Nanobody mutations at a helical site on a TipAS domain

A glutamate in a helix, within hydrogen-bonding reach of a nanobody's CDR2 backbone, marks this site on the TipAS antibiotic-recognition domain-containing protein from Eubacteriales. All structures and binding changes described here come from a prediction model, with nothing measured in the laboratory.

Target sequence: MQNESFEKAMESFIEQRIEDCGMRGNDSLQEVYQQFEQAVRTLQSMLMPEQAKALVKFENAYSRVDGETTNCYYRAGFSDAVEFLLGWRDGKWK

Starting nanobody: QVQLQESGGGLVQPGGSLRLSCAASGTSLSRRKMGWYRQAPGKERELVASIGRFGLLVYAESVEGRFTISRDNVKNTLYLQMNSLKPEDTAMYYCRDEDSGSWGQGTQVTVSS

In silico complex, binder last:
Amino acid sequence: MQNESFEKAMESFIEQRIEDCGMRGNDSLQEVYQQFEQAVRTLQSMLMPEQAKALVKFENAYSRVDGETTNCYYRAGFSDAVEFLLGWRDGKWK
Amino acid sequence: QVQLQESGGGLVQPGGSLRLSCAASGTSLSRRKMGWYRQAPGKERELVASIGRFGLLVYAESVEGRFTISRDNVKNTLYLQMNSLKPEDTAMYYCRDEDSGSWGQGTQVTVSS
């Protein structure tokens, strides 16, 4: 059965594309990440050890938000692109 | 598939310095949580330093002020600068990709007079 094999290949492709986009992005995304990283480092340098523990927890939590947001938007875009192309093929949009 | 290769270990006198490198392939180190761990003979592997997805730095108390973790996105390499080395820093040092759970092979650091 090709069903499970195709689904695993599709999931692998999506995951790889999400990672590639995260690493390459556009110049604007990379600049914003650099600014964010600098701000995080500055804040860390100003905090006492107990306060810095909360900042670590915040970074971990935001990393999950960022990852889920990326996955959500990429999959929606992927699905929309497929629907758009199939509609063109089938003459749904004149 | 993530592959990590450590290098830069060796024999050094107390007070000396070493810089460990961890070259990554199969992924980019940019925006990934990475860590350095060490394991002395007869002891459990322990976290030495980590760098978060957005650059947050964490150090073990025993190395803070002496060790510095960093990464070079162009070379796709993680570093551990170790200064003011002490005999108790003697261990096998491992690089870890915290996101995938992948480990490097390790590089030996020996600090002895």

Numbering runs sequentially along each chain and follows no antibody scheme. The glutamate is target E59, which bonds to the backbone of binder F54, G55 and L56. Binder CDR1 lies against target E19, M23 and Y33, and framework R71 pairs with target E37. Mutations always refer to the binder, and each round is compared with the parent, the best design up to that point.

Round 1. R32K+K33Q+R53N+G55L alters two residues that graze target E19 and N60, an arginine that packs on target S63 and pairs with D66, and a glycine with backbone bonds to target R41 and E59. Predicted binding is much weaker. No reliable pose emerges. Lost charge at 53 or added bulk at 55 could be responsible, but their effects cannot be separated.

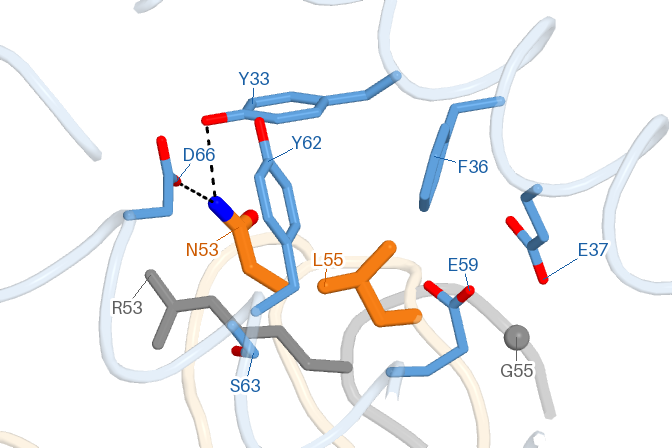
R53N and G55L near target E37, E59 and D66, with old side chains gray, new ones orange and target residues blue. Here and below, any dashes link polar atoms that lie close in one sampled model; some don't hold up in repeat predictions, and the text doesn't count them.

Round 2. R31F+K33H+F54R+G55W replaces R31, which rests on target Y33, along with K33, G55 and F54, whose ring lies among target Y33, F36, E59, Y62, S63 and D66. The set is predicted to weaken binding greatly. The model cannot place the binder with confidence. Putting a charge into the partly aromatic pocket around F54 is one plausible cause.

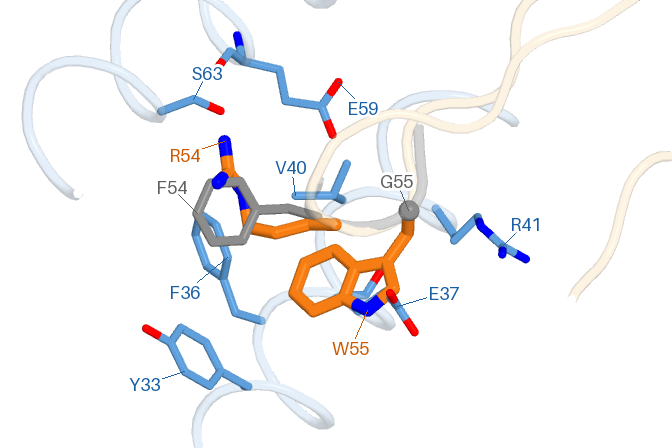
F54R and G55W overlaid on the parent's pose, near target Y33, F36 and E59.

Round 3. S28A+R53K+G55T+L56F changes the serine against target M23, the partner of target D66, the glycine, and a leucine packed on target V40, Q44, L55, V56 and E59. This variant is predicted to bind far more weakly. Its pose is uncertain; larger side chains at both 55 and 56 may crowd the loop.

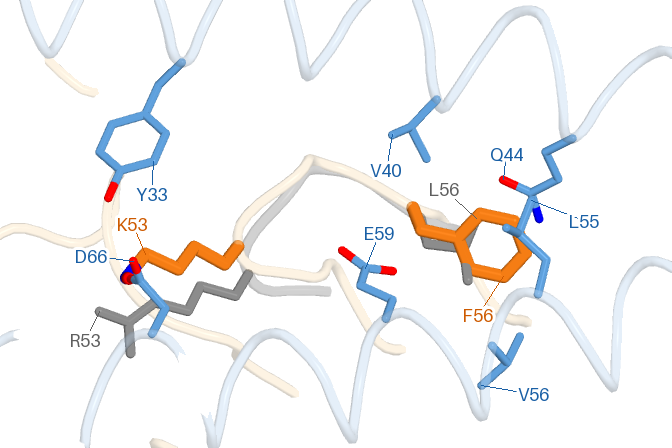
L56F and R53K with target V40, L55, V56 and D66.

Round 4. G55R alone adds a side chain where the binder backbone bonds to target R41 and E59. It is expected to reduce affinity. No dependable pose results. Glycine probably permits a close approach or a tight turn that side chains hinder, which would also fit the earlier sets with leucine, tryptophan or threonine here.

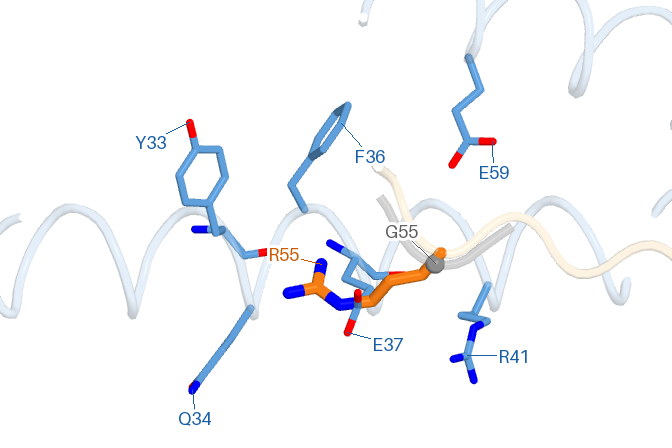
G55R overlaid on the parent's pose, near target E37, R41 and E59.

Round 5. K33L+F54L+L56W+L57W changes the lysine near target N60 and three CDR2 packing residues, including L57, which lies on target R41 and has a backbone bond to Q44. The variant is far inferior by the computed score. It has no convincing pose, suggesting that hydrophobic character alone does not ensure a fit.

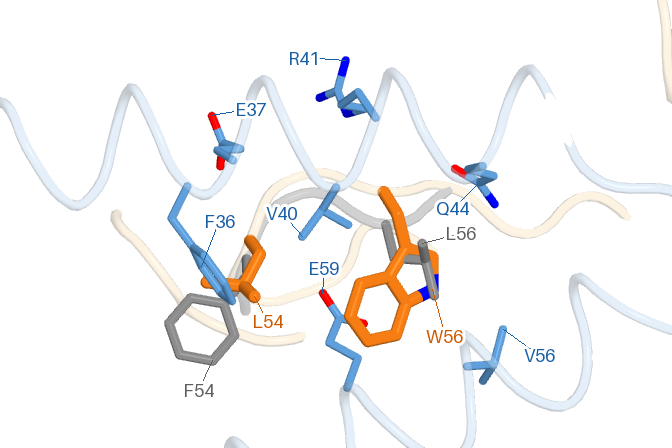
F54L and L56W overlaid on the parent's pose, near target F36, V40 and V56.

Round 6. F54A removes only the ring that sits among target Y33, F36 and Y62. Predicted binding becomes much weaker. The model finds no settled placement. A methyl group presumably leaves the pocket empty, and this isolated change points to the ring as an anchor.

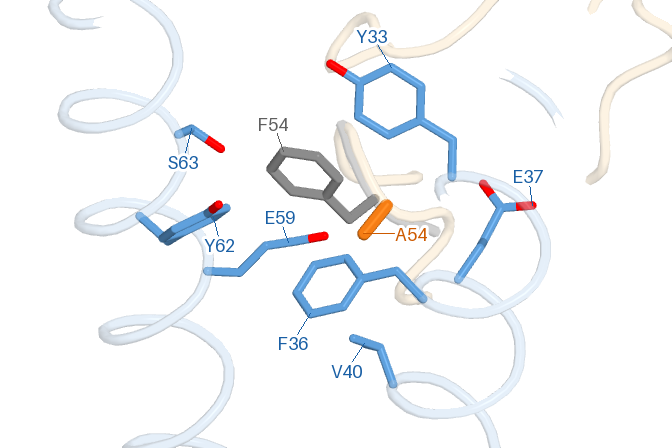
F54A overlaid on the parent's pose, near target Y33, F36 and Y62.

Round 7. S28D+R31P+R32K+L56R alters the CDR1 residues beside target M23, Y33 and E19, and the leucine on the target's V40, L55 and V56 patch. Together they are expected to reduce affinity sharply. No pose can be trusted. Proline may distort CDR1 and arginine may suit the nonpolar patch poorly, though neither is tested alone.

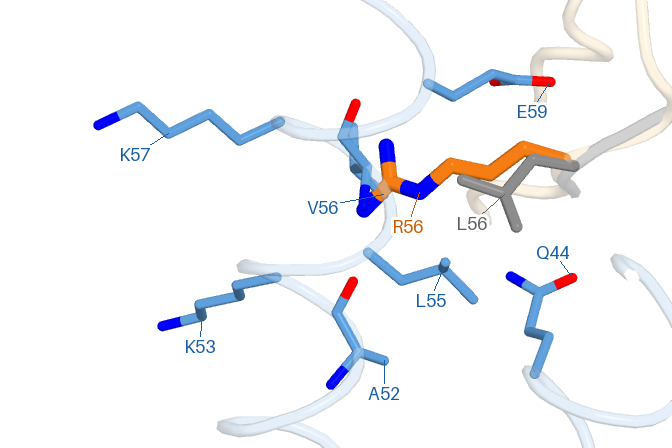
L56R overlaid on the parent's pose, near target Q44, L55 and V56.

Round 8. L56V shortens the side chain that packs on target V40, Q44, L55, V56 and E59. It is predicted to strengthen binding, and the variant becomes the parent. Valine gives up V40 and Q44 but retains the other packing and the backbone bond to E59, while binder R53 gains its own backbone bond to E59. The compact side chain may let the loop seat more closely.

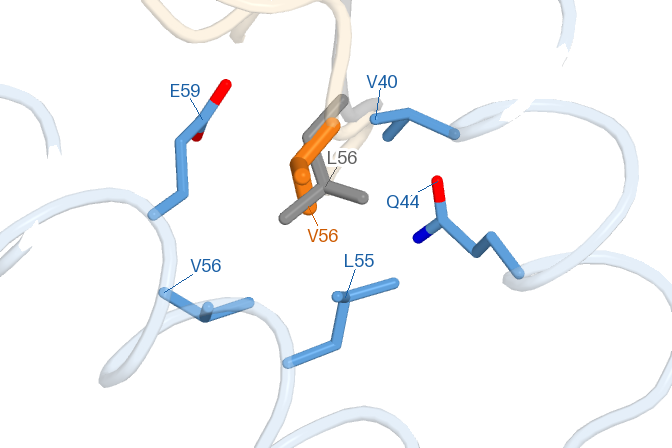
L56V with target V40, Q44, L55, V56 and E59.

Round 9. S28T adds a methyl group to a serine that, in the new parent, packs on target M23 and has a backbone bond to E19. Predicted binding is essentially unchanged, so the parent stays. Threonine keeps the M23 contact without the E19 bond, which therefore seems dispensable.

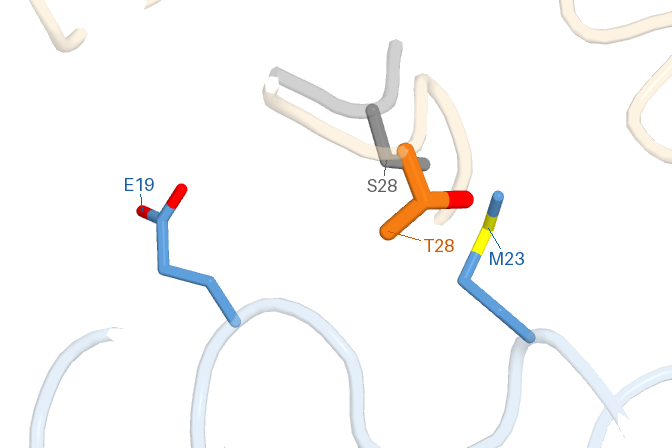
S28T with target E19 and M23.

Round 10. S30F+R53K+V56L+V58R changes two residues that skim target Q30 and V56, plus R53 and V56, which pack on the target and make backbone bonds to E59. The combination is predicted to bind much more weakly. The binder adopts another pose, with F30 on target E15, I18 and G67, K53 on E59, N60 and S63, and L56 on Y33, Q34 and E37. Binder R58 ends up near target R41, where like charges may repel.

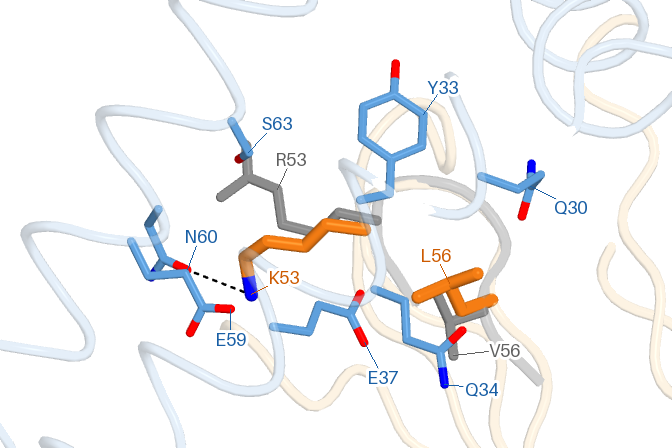
V56L and R53K, with parent and variant superposed, near target Y33, E37, E59 and N60.

Round 11. S30L puts a nonpolar side chain in place of a serine that only brushes target Q30. The variant is comparable to the parent by the computed score and is not kept. Leucine packs on target Q30 and Y33, but this contact at the rim apparently adds little.

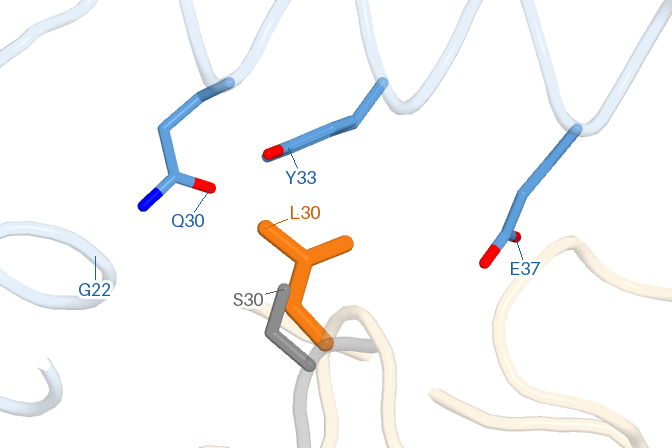
S30L with target Q30 and Y33.

Round 12. S30N offers an amide at the same marginal contact with target Q30. Affinity is expected to stay about level, and the parent is retained. Asparagine hydrogen-bonds to Q30, perhaps only replacing bonds that both groups would otherwise make with water.

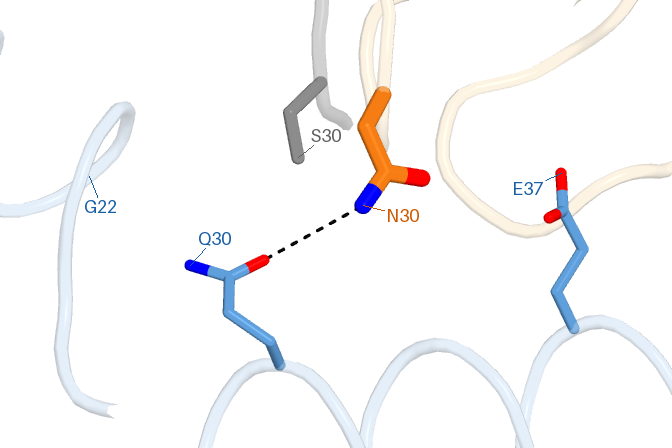
S30N with target G22, Q30 and E37.

Round 13. S30T adds a branch to that serine beside target Q30 while keeping its hydroxyl. Predicted binding hardly moves, and the parent stands. Threonine also makes little contact, so position 30 appears tolerant of modest polar and nonpolar side chains.

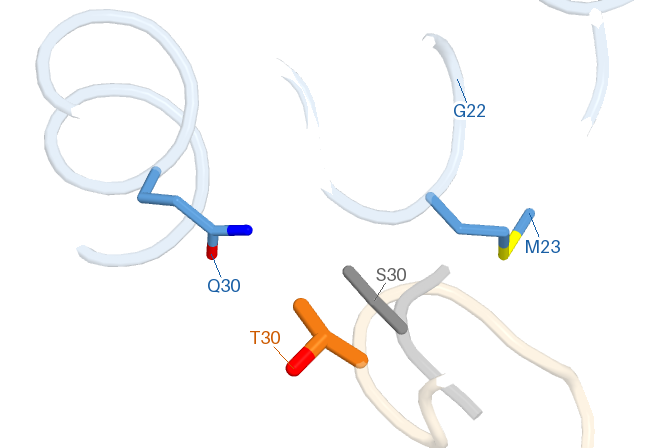
S30T with target G22, M23 and Q30.

Round 14. G26N+S30E+R32Y+F54V combines changes to three CDR1 residues loosely touching target E19 or Q30 with replacement of the ring in the pocket. The set is predicted to weaken binding severely. No credible pose is found. Given round 6, losing the ring could suffice, although the other mutations may contribute.

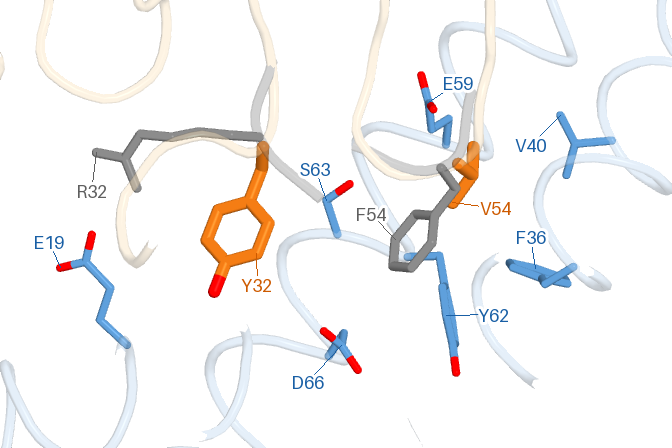
F54V and R32Y overlaid on the parent's pose, near target E19, F36 and Y62.

Round 15. S28T+L29V+S30L+R53K changes the serines by target M23 and Q30, a leucine with no lasting target contact, and the arginine that packs on target S63 and bonds through its backbone to E59. The variant is predicted to bind more tightly and becomes the parent. K53 keeps the E59 bond, packs on target Y33 and forms a salt bridge with D66. Binder R31 gains packing on target L29 and a bond to the M23 backbone, while binder T27 loses its bond to E19. Since S28T and S30L are neutral alone, R53K, L29V or the combination may explain the gain. R53K also appears in two losing sets, so it is no guarantee.

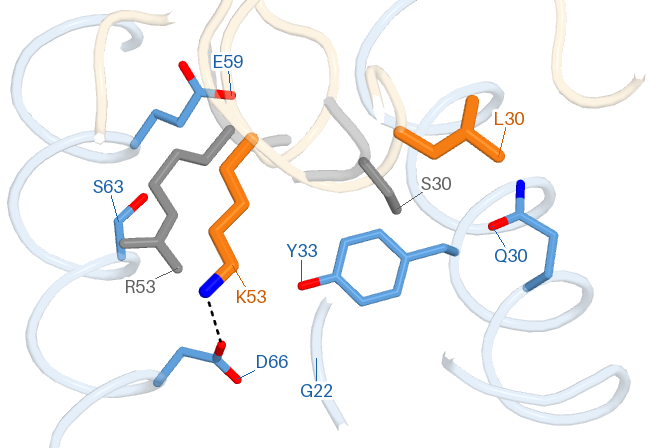
R53K and S30L with target Q30, Y33, E59 and D66.

Round 16. L57F enlarges the residue that packs on target R41 and makes a backbone bond to Q44. Predicted binding is weaker. Phenylalanine preserves both interactions and adds packing on Q44, so the contacts do not explain the decline.

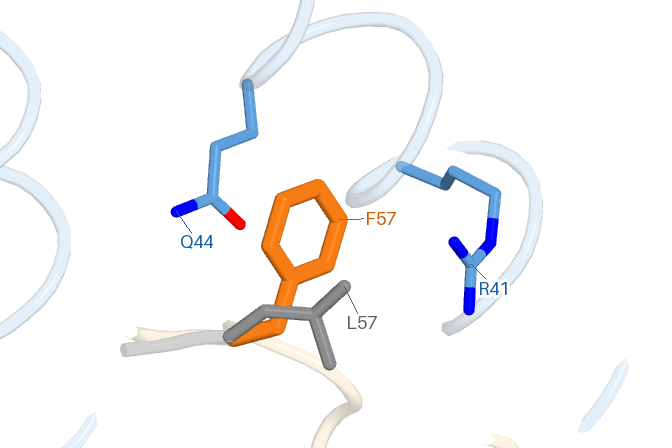
L57F with target R41 and Q44.

Round 17. F54N substitutes a small amide for the ring among target Y33, F36 and Y62. It is expected to reduce affinity greatly. The pose shifts, and asparagine hydrogen-bonds to target Y33, D66 and T70 and packs on T70. These polar contacts seem a poor substitute for a filled pocket.

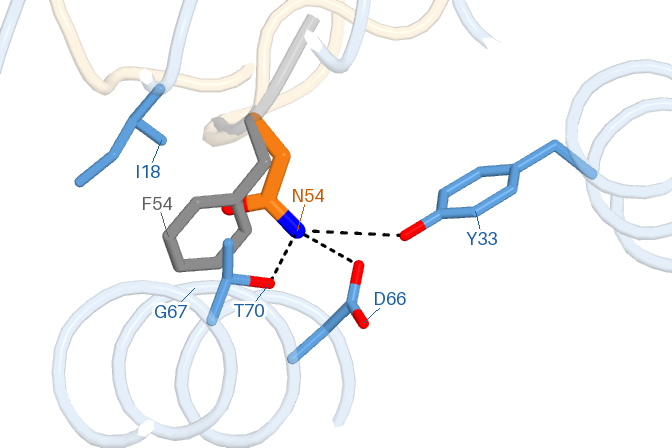
F54N, with parent and variant superposed, near target Y33, D66 and T70.

Round 18. G26L+T27S+T28E+R32A alters two residues at the edge of target M23, the threonine packed on it, and an arginine without a steady contact. The variant is inferior by the computed score. L26 and S27 pack on M23, and S27 bonds to the backbone of target G22 and M23, but E28 makes only glancing contact with E19 and M23. Binder R31 loses its hydrogen bonds to target G22, M23 and Q30, which may outweigh the additions.

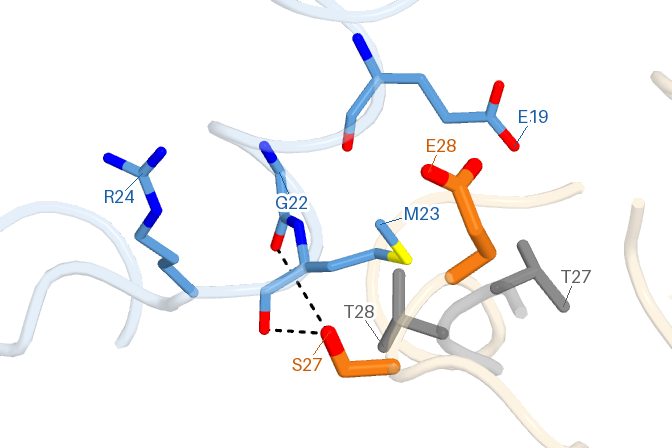
T27S and T28E, with parent and variant superposed, near target E19, G22 and M23.

Round 19. V58R places a long, charged side chain where valine lightly touches target V56. The variant is predicted to bind far more weakly. No firm pose remains to show why. Crowding or repulsion from nearby target K57 is possible, and this mutation may also have contributed to the loss in round 10.

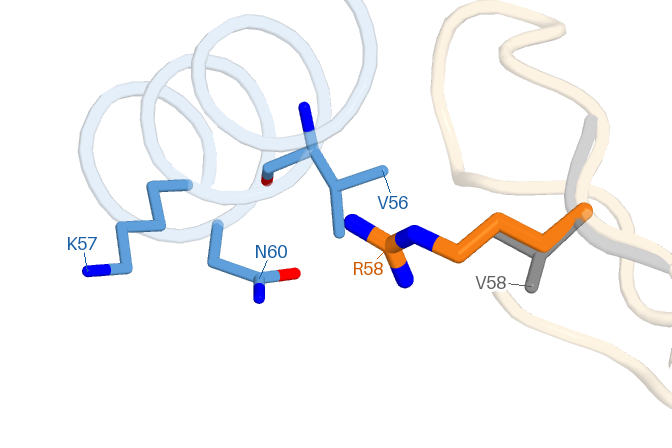
V58R overlaid on the parent's pose, near target V56, K57 and N60.

The best design is the round 15 variant, carrying S28T+L29V+S30L+R53K+L56V. Its predicted binding is much stronger than that of the starting nanobody, and its modelled interface is moderately confident.

Final nanobody: QVQLQESGGGLVQPGGSLRLSCAASGTTVLRRKMGWYRQAPGKERELVASIGKFGVLVYAESVEGRFTISRDNVKNTLYLQMNSLKPEDTAMYYCRDEDSGSWGQGTQVTVSS

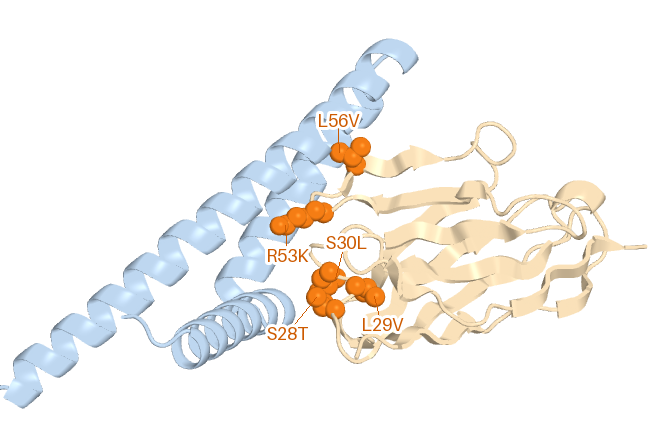
The final complex, with the target pale blue, the binder pale orange and side chains that differ from the start as orange spheres.

For this target, the predictions favor a binder whose CDR2 backbone, from 53 through 56, hydrogen-bonds to target E59. They favor phenylalanine at 54 in the pocket lined by target Y33, F36 and Y62, glycine at 55, and a compact valine at 56 against target V40, L55 and V56. Leucine is preferred to phenylalanine at 57, beside target R41 and Q44. The best model also pairs binder K53 with target D66 and binder R71 with target E37, although neither pair is tested alone. In CDR1, R31 reaches target G22, M23, L29, Q30 and Y33 and appears worth preserving, while 28 accepts serine or threonine and 30 tolerates several substitutions.

The predictions disfavor removing the ring at 54, adding a side chain at 55 and placing arginine at 58. Large side chains at 56 are also suspect, though they occur only in combined mutations. Extra contacts at the rim do not by themselves improve predicted binding.